The target is dTTP/UTP pyrophosphatase from Saprospira.

Target sequence: MSASIPLFFPEIEILLASKSPRRQQLLRDMGLRFQQIAQNVEEDYPPTLPLADIALFLAQKKARSVLHLLKKPEQLLLCSDTTVIDAKNSYEKPQSAEEAKAFLRALSGKTHEVRTAVCLWGQEKRYDIVGSSKVEFAELTDQQIEYYVSHFQPFDKAGGYAIQEWIGLIGIKGIQGSYFNIVGLPSQQLFAALCDYQTILDQKK

Starting nanobody, numbered sequentially along its chain: QVQLQESGGGLVQAGGSLRLSCAASGSIYEFNTMGWYRQAPGKQREFVAISFPEHPVYAGSVKGRFTISRDNAKNTVYLQMNSLEPEDTAVYYCNVRYARQRYWGQGTQVTVSA

The predicted pose of the binder on its target:
Amino acid sequence: MSASIPLFFPEIEILLASKSPRRQQLLRDMGLRFQQIAQNVEEDYPPTLPLADIALFLAQKKARSVLHLLKKPEQLLLCSDTTVIDAKNSYEKPQSAEEAKAFLRALSGKTHEVRTAVCLWGQEKRYDIVGSSKVEFAELTDQQIEYYVSHFQPFDKAGGYAIQEWIGLIGIKGIQGSYFNIVGLPSQQLFAALCDYQTILDQKK
Amino acid sequence: QVQLQESGGGLVQAGGSLRLSCAASGSIYEFNTMGWYRQAPGKQREFVAISFPEHPVYAGSVKGRFTISRDNAKNTVYLQMNSLEPEDTAVYYCNVRYARQRYWGQGTQVTVSA
Repeated sequence: MSASIPLFFPEIEILLASKSPRRQQLLRDMGLRFQQIAQNVEEDYPPTLPLADIALFLAQKKARSVLHLLKKPEQLLLCSDTTVIDAKNSYEKPQSAEEAKAFLRALSGKTHEVRTAVCLWGQEKRYDIVGSSKVEFAELTDQQIEYYVSHFQPFDKAGGYAIQEWIGLIGIKGIQGSYFNIVGLPSQQLFAALCDYQTILDQKK
Repeated sequence: QVQLQESGGGLVQAGGSLRLSCAASGSIYEFNTMGWYRQAPGKQREFVAISFPEHPVYAGSVKGRFTISRDNAKNTVYLQMNSLEPEDTAVYYCNVRYARQRYWGQGTQVTVSA
């Protein structure tokens, strides 16, 4: 592919505090200018925090830790966190093949929620965005789970899976909400916030 | 902060049974991975069993002999060990993972004599 995506909001510089290759690629595909920055905050959260609030809490914690890097009105911090949850559980990034298999068995044959929070924070305005999508798994056999975990090693992914991989092709019956939110960004909501911020910058000129 | 206290280890004859317990201090929490690992002298710590929450995974060497279970009201995980073999001799460690943190107990000795 030789065609490039047009650059949108060329005045805005996104300071991306994420190591996720998926988020970086989504920003590039949206035609957005960004610079990756380091962020090393502890990702613990209060055990009493409601499951639905985890992603936003952590995105805000990350954003507060790098707020000092905002130097110009044209700069926006982008901090994000993704959670995979159901009524009773949060499915974190698995730390072993055994944990990944346990997660996928628990998700098998059920509908769960993927929440991706984005804190888009600038000197002129701060946006706290939460995307929510539902994902329905078919019943997965132990052989399918073992194959996926051993060959794809989904240890950097909440829930122990990525929808764009083999398991999504054979095991996901449907989704409600944005596909891109499941991948790693509430992209439409993010783009709308950028439009609003550009309007603010234009009014300051 | 979570603290883990294992109990139920000891000396048992081959073919016997033991039940390990691990109590976690702290508030009752709806989600976590709880499990058991073991370390024989001179070997690396190895996986035995985990549960999340209702779905167990076992190491191949213990499947069918060991059963992991949980009592969430007591923040306690159990390991029922049946048909014990001398190769099961090890220090057994409880492990809990929740809220993106992982906690280990101090271990309990299990010794299986021939």

Every structure and binding outcome here is computed rather than measured.

Does I50F/F52P/P53S sacrifice binding strength?

Prediction: Yes, a great deal, so the starting design remains the baseline. In the binder's CDR2, Phe52 lies against target Asn89, Tyr91, Phe103 and Ala106, whereas Pro52 reaches only Ala102 and Phe103. Phe50 trades target Glu98 for those same helix residues, Ser53 merely grazes the target, and binder Pro56 loses its backbone hydrogen bond to target Arg105. This mutant cannot apportion the blame.

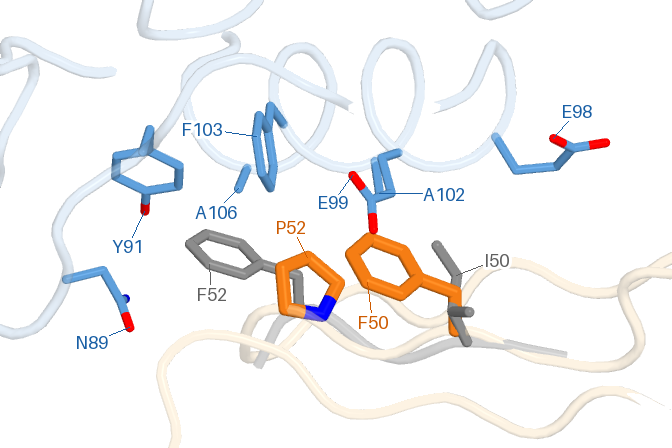
F52P and I50F near target Asn89, Tyr91, Glu99 and Phe103, with old side chains gray, new ones orange and target residues blue. These views use one predicted model apiece and draw its polar contacts as dashes; the description keeps to bonds found in a majority of the models.

Is the I28T/F31N/P53A mutant an improvement over the baseline?

Prediction: Yes, an improvement, and it becomes the baseline. In CDR1, Phe31 touches target Tyr45, Leu51, Asn89 and Ser90, while the smaller, polar Asn31 settles against Asn89. Ala53 only brushes the target, and position 28 makes no lasting contact either way. The reduced packing does not explain the gain.

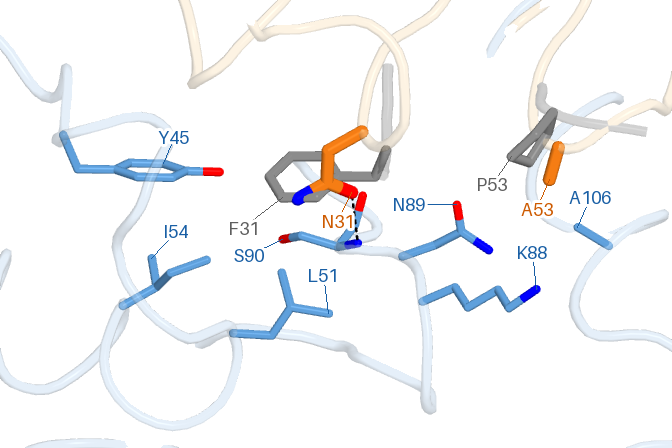
F31N and P53A near target Tyr45, Leu51, Asn89 and Ser90.

Is Y98L likely to be harmful to binding?

Prediction: No, likely beneficial, and it is carried forward. Leu98 in CDR3 rests against target Pro47 just as tyrosine does, and binder Ala99 now joins it. The smaller side chain may let the loop fit more closely around the proline ring.

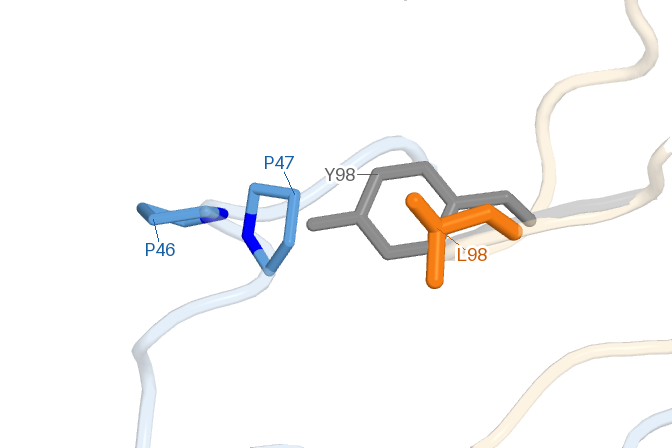
Y98L beside target Pro46 and Pro47.

Is Q101R a gain or a loss for binding?

Prediction: Seemingly neither, so Gln101 stays. Arginine keeps the contact with target Asp44 and adds a salt bridge to it. The cost of desolvating and ordering the charged side chain may cancel the attraction.

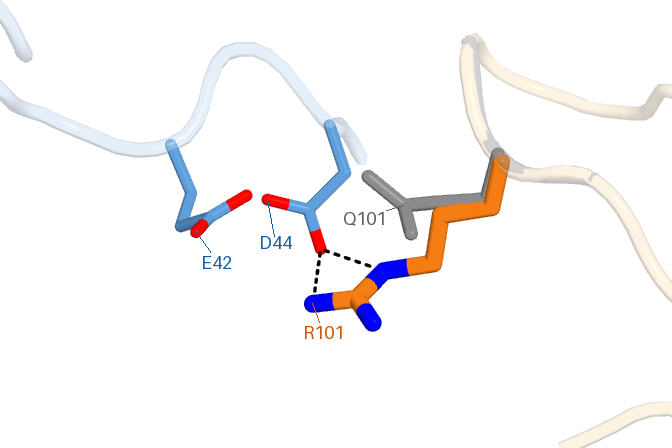
Q101R beside target Glu42 and Asp44.

Should E30D/V57Y/R100Y be considered a gain-of-binding mutant?

Prediction: No, it loses binding heavily and is dropped. Binder Arg100 forms salt bridges with target Glu43, Asp81 and Glu92 and lies against Tyr45 and Leu58. Tyr100 gives these up, though it still touches Glu43 and Glu92 and makes a backbone hydrogen bond with the latter. Tyr57 gains a hydrogen bond to target Arg105, and Asp30 stays peripheral. Removing a positive charge from an acidic pocket is the likeliest cause, though it is not tested alone.

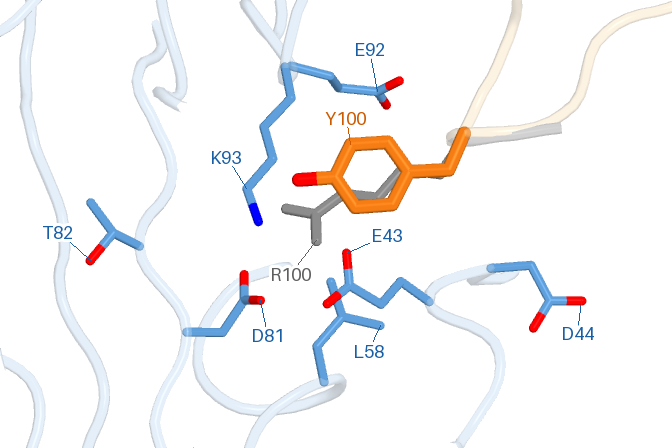
R100Y among target Glu43, Leu58, Asp81 and Glu92.

Is the T33I/H55V/P56D mutant a weaker or stronger partner for the target?

Prediction: Stronger, it appears, and all three substitutions enter the baseline. Ile33 gives up threonine's hydrogen bond to target Glu99 but stays against it and reaches Phe103. Val55 adds target Ala102 to histidine's contacts with Arg105 and Ala106, while Asp56 loses the backbone hydrogen bond to that arginine. Better nonpolar coverage of the helix plausibly outweighs the lost bonds.

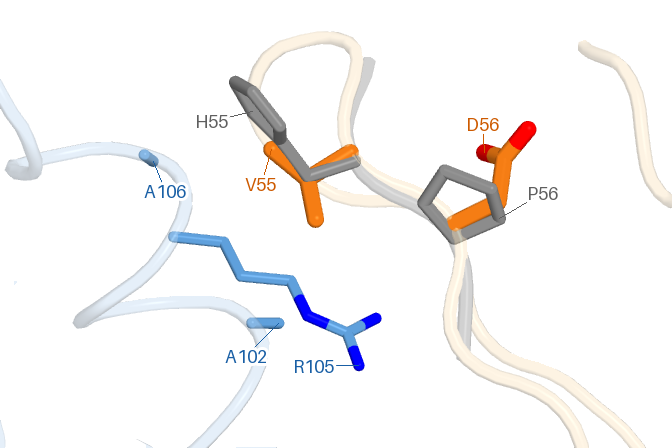
H55V and P56D near target Ala102, Arg105 and Ala106.

Does D56Y sacrifice binding strength?

Prediction: No, strength is preserved, but without a gain Asp56 stays. Both side chains only skim target Arg105, which may be why such different chemistry matters so little.

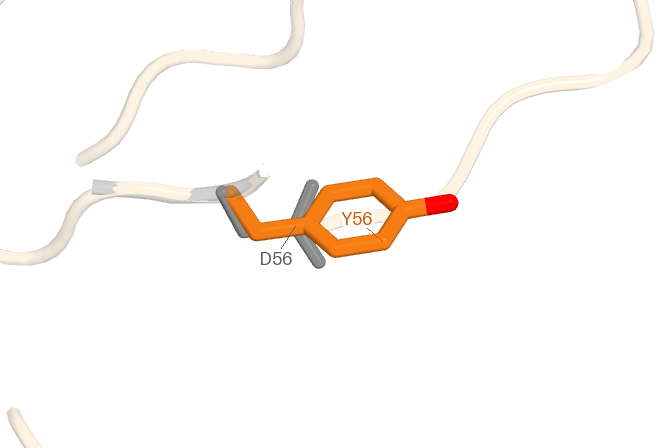
D56Y, with no target residue close enough to be drawn.

Is V55K an improvement over the baseline?

Prediction: No, it's on par, and Val55 is retained. Lysine loses target Ala102 but still meets Arg105 and Ala106, perhaps because its hydrocarbon stem can stand in for valine.

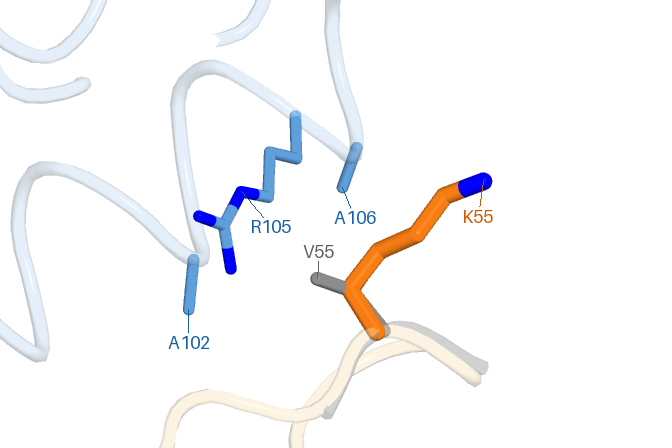
V55K beside target Ala102, Arg105 and Ala106.

Is F52V likely to be harmful to binding?

Prediction: No, likely neutral, and the baseline keeps Phe52. Valine holds on to target Phe103 while releasing Asn89 and Tyr91. Binder Ala53 takes up contact with target Tyr91, which may compensate.

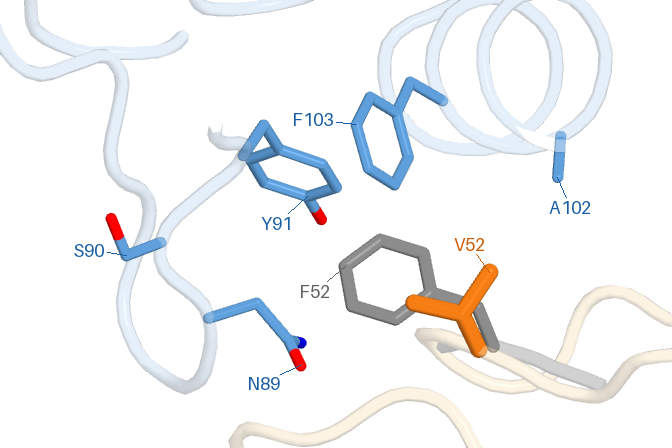
F52V near target Asn89, Tyr91 and Phe103.

Is Y29F/F52W/L98V a gain or a loss for binding?

Prediction: Seemingly a large loss, so none of it is kept. Phe29 loses tyrosine's contact with target Pro47, although Val98 still touches that proline. Trp52 spreads onto target Ala102 and Ala106, and binder Asn31 switches its hydrogen bond from the backbone of target Ser90 to that of Lys88. The bulky indole may be disturbing the neighbouring fit, but the other substitutions could contribute.

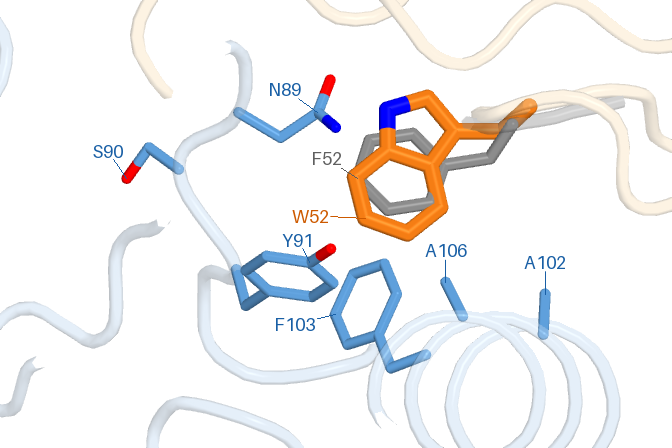
F52W near target Asn89, Ser90, Tyr91 and Phe103.

Should N31Y/F52Y/A53W be considered a gain-of-binding mutant?

Prediction: No, binding falls sharply, and the baseline stands. Asn31 nestles against target Asn89 and Ser90 and hydrogen bonds to the latter's backbone, whereas Tyr31 finds no stable contact. Tyr52 keeps phenylalanine's partners, and Trp53 leans on target Asn89. Losing the asparagine's hold, crowding this target loop, or both could be responsible.

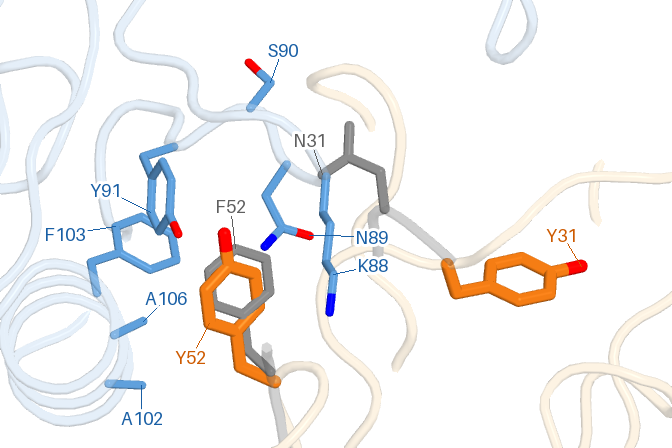
F52Y and N31Y near target Asn89, Ser90, Tyr91 and Phe103.

Is the R97I/R100W/R102N mutant a weaker or stronger partner?

Prediction: Much weaker, it appears, and the arginines stay. Positions 97 and 102 lose their salt bridges to target Glu99, and position 100 loses those to target Glu43, Asp81 and Glu92. Ile97 also lacks arginine's hydrogen bond to the backbone of target Lys93, though Asn102 keeps one to target Gln95. Neutral side chains presumably suit this acidic surface poorly, even with Trp100 lying across it.

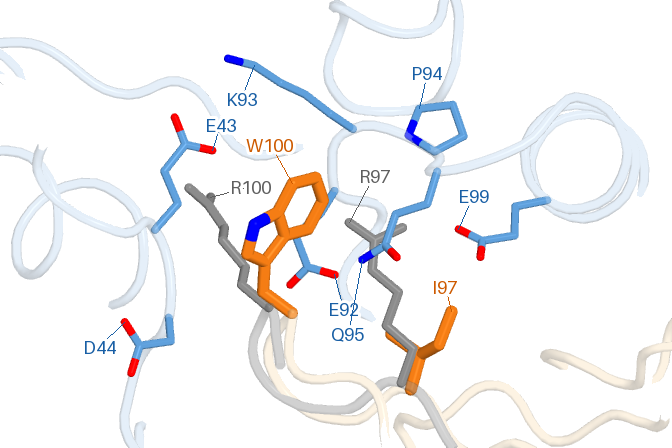
R100W and R97I among target Glu43, Glu92, Lys93, Gln95 and Glu99.

Does F52W on its own sacrifice binding strength?

Prediction: Yes, strength is sacrificed, so Phe52 remains. Tryptophan retains target Asn89, Tyr91 and Phe103 and adds Ser90 and Ala102. Touching more need not mean fitting better: since valine is tolerated here, the indole may simply be too large.

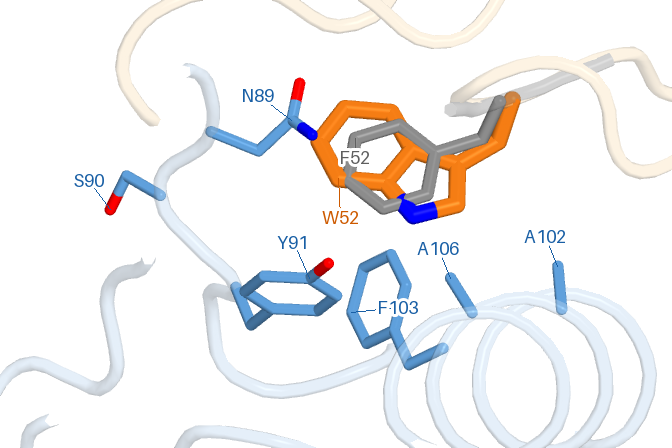
F52W beside target Asn89, Ser90, Tyr91, Ala102 and Phe103.

Is Q101Y an improvement over the baseline?

Prediction: No, it's a step backward and is set aside. Tyr101 keeps target Asp44 and adds a hydrogen bond to the backbone of Glu43. Despite further new contacts elsewhere, binder Leu98 and Ala99 come away from target Pro47, and binder Arg100 from target Tyr45. Accommodating the ring seems to unseat CDR3.

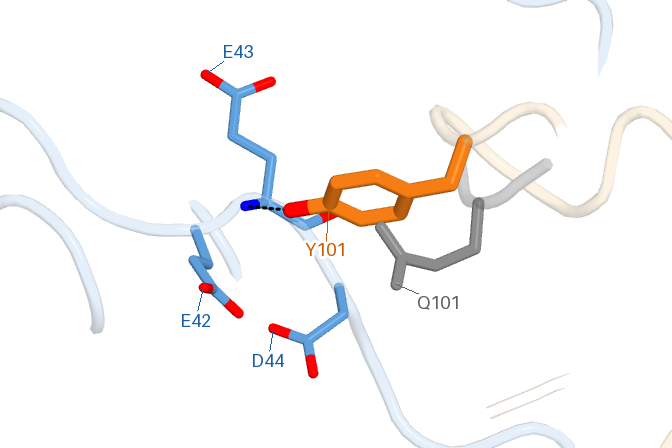
Q101Y beside target Glu42, Glu43 and Asp44.

Is Y29V/R97S/R100K likely to be harmful to binding?

Prediction: Yes, likely harmful, and the baseline is unchanged. Val29 and Ser97 both disengage from the target, and binder Asn31 loses its hydrogen bond to target Ser90. Lys100 preserves arginine's packing and the salt bridges to target Glu43 and Asp81, with a backbone hydrogen bond replacing the bridge to Glu92. The retained charge may explain why the loss is milder than in mutants with an aromatic residue at 100.

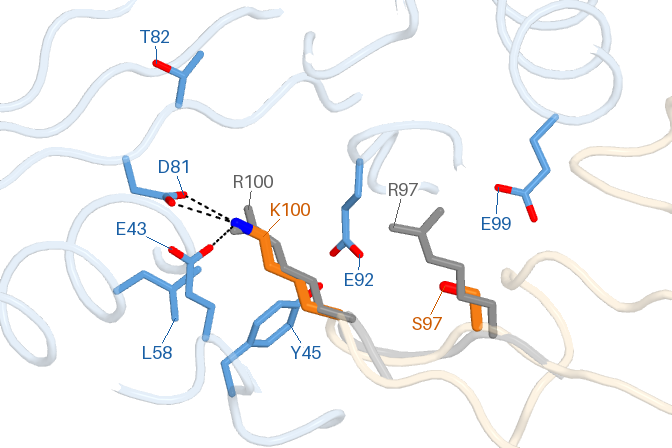
R100K and R97S among target Glu43, Asp81, Glu92 and Glu99.

Is F52P by itself a gain or a loss for binding?

Prediction: Seemingly a severe loss, and it is not adopted. Pro52 touches target Ala102 and Phe103 but leaves Asn89 and Tyr91, while binder Ile33 loses target Glu99. Valine sheds the same loop contacts harmlessly, so proline's constraint on the backbone is the more probable cause.

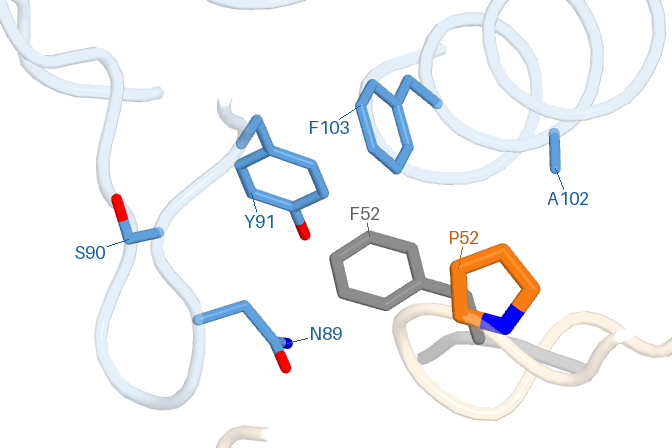
F52P near target Asn89, Tyr91, Ala102 and Phe103.

The best design carries I28T/F31N/T33I/P53A/H55V/P56D/Y98L and is predicted to bind far better than the start, with a confidently modelled interface.

Final sequence: QVQLQESGGGLVQAGGSLRLSCAASGSTYENNIMGWYRQAPGKQREFVAISFAEVDVYAGSVKGRFTISRDNAKNTVYLQMNSLEPEDTAVYYCNVRLARQRYWGQGTQVTVSA

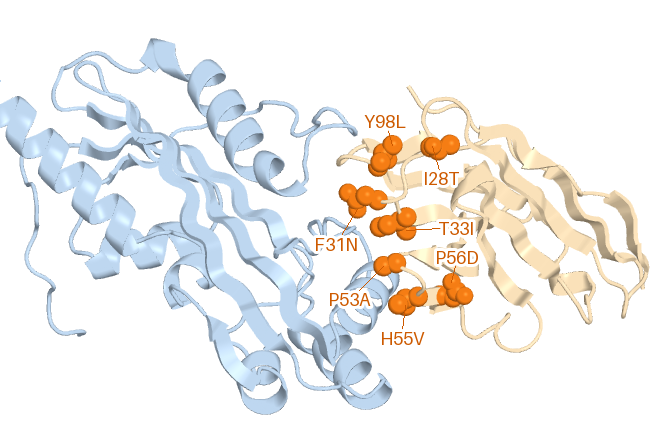
The final complex, with the target pale blue, the binder pale orange and side chains that differ from the start as orange spheres.

What does this target want from a binder?

The predictions favor positive charge in CDR3: Arg100 among target Glu43, Asp81 and Glu92, and Arg97 and Arg102 at target Glu99, although these arginines are only changed alongside other substitutions. Extra charge at binder position 101 brings no expected gain.

Elsewhere they favor modestly sized nonpolar side chains: Leu98, accompanied by Tyr29, at target Pro47; Ile33 and Val55 along the target helix; and phenylalanine or valine at 52 against target Phe103. A small polar residue at 31 appears to suit the backbone of target Ser90, while binder positions 55 and 56 tolerate some variety.

They disfavor proline or tryptophan at binder position 52, tyrosine at 101, combined bulk at 31, 52 and 53, and mutants that strip CDR3 of its charge.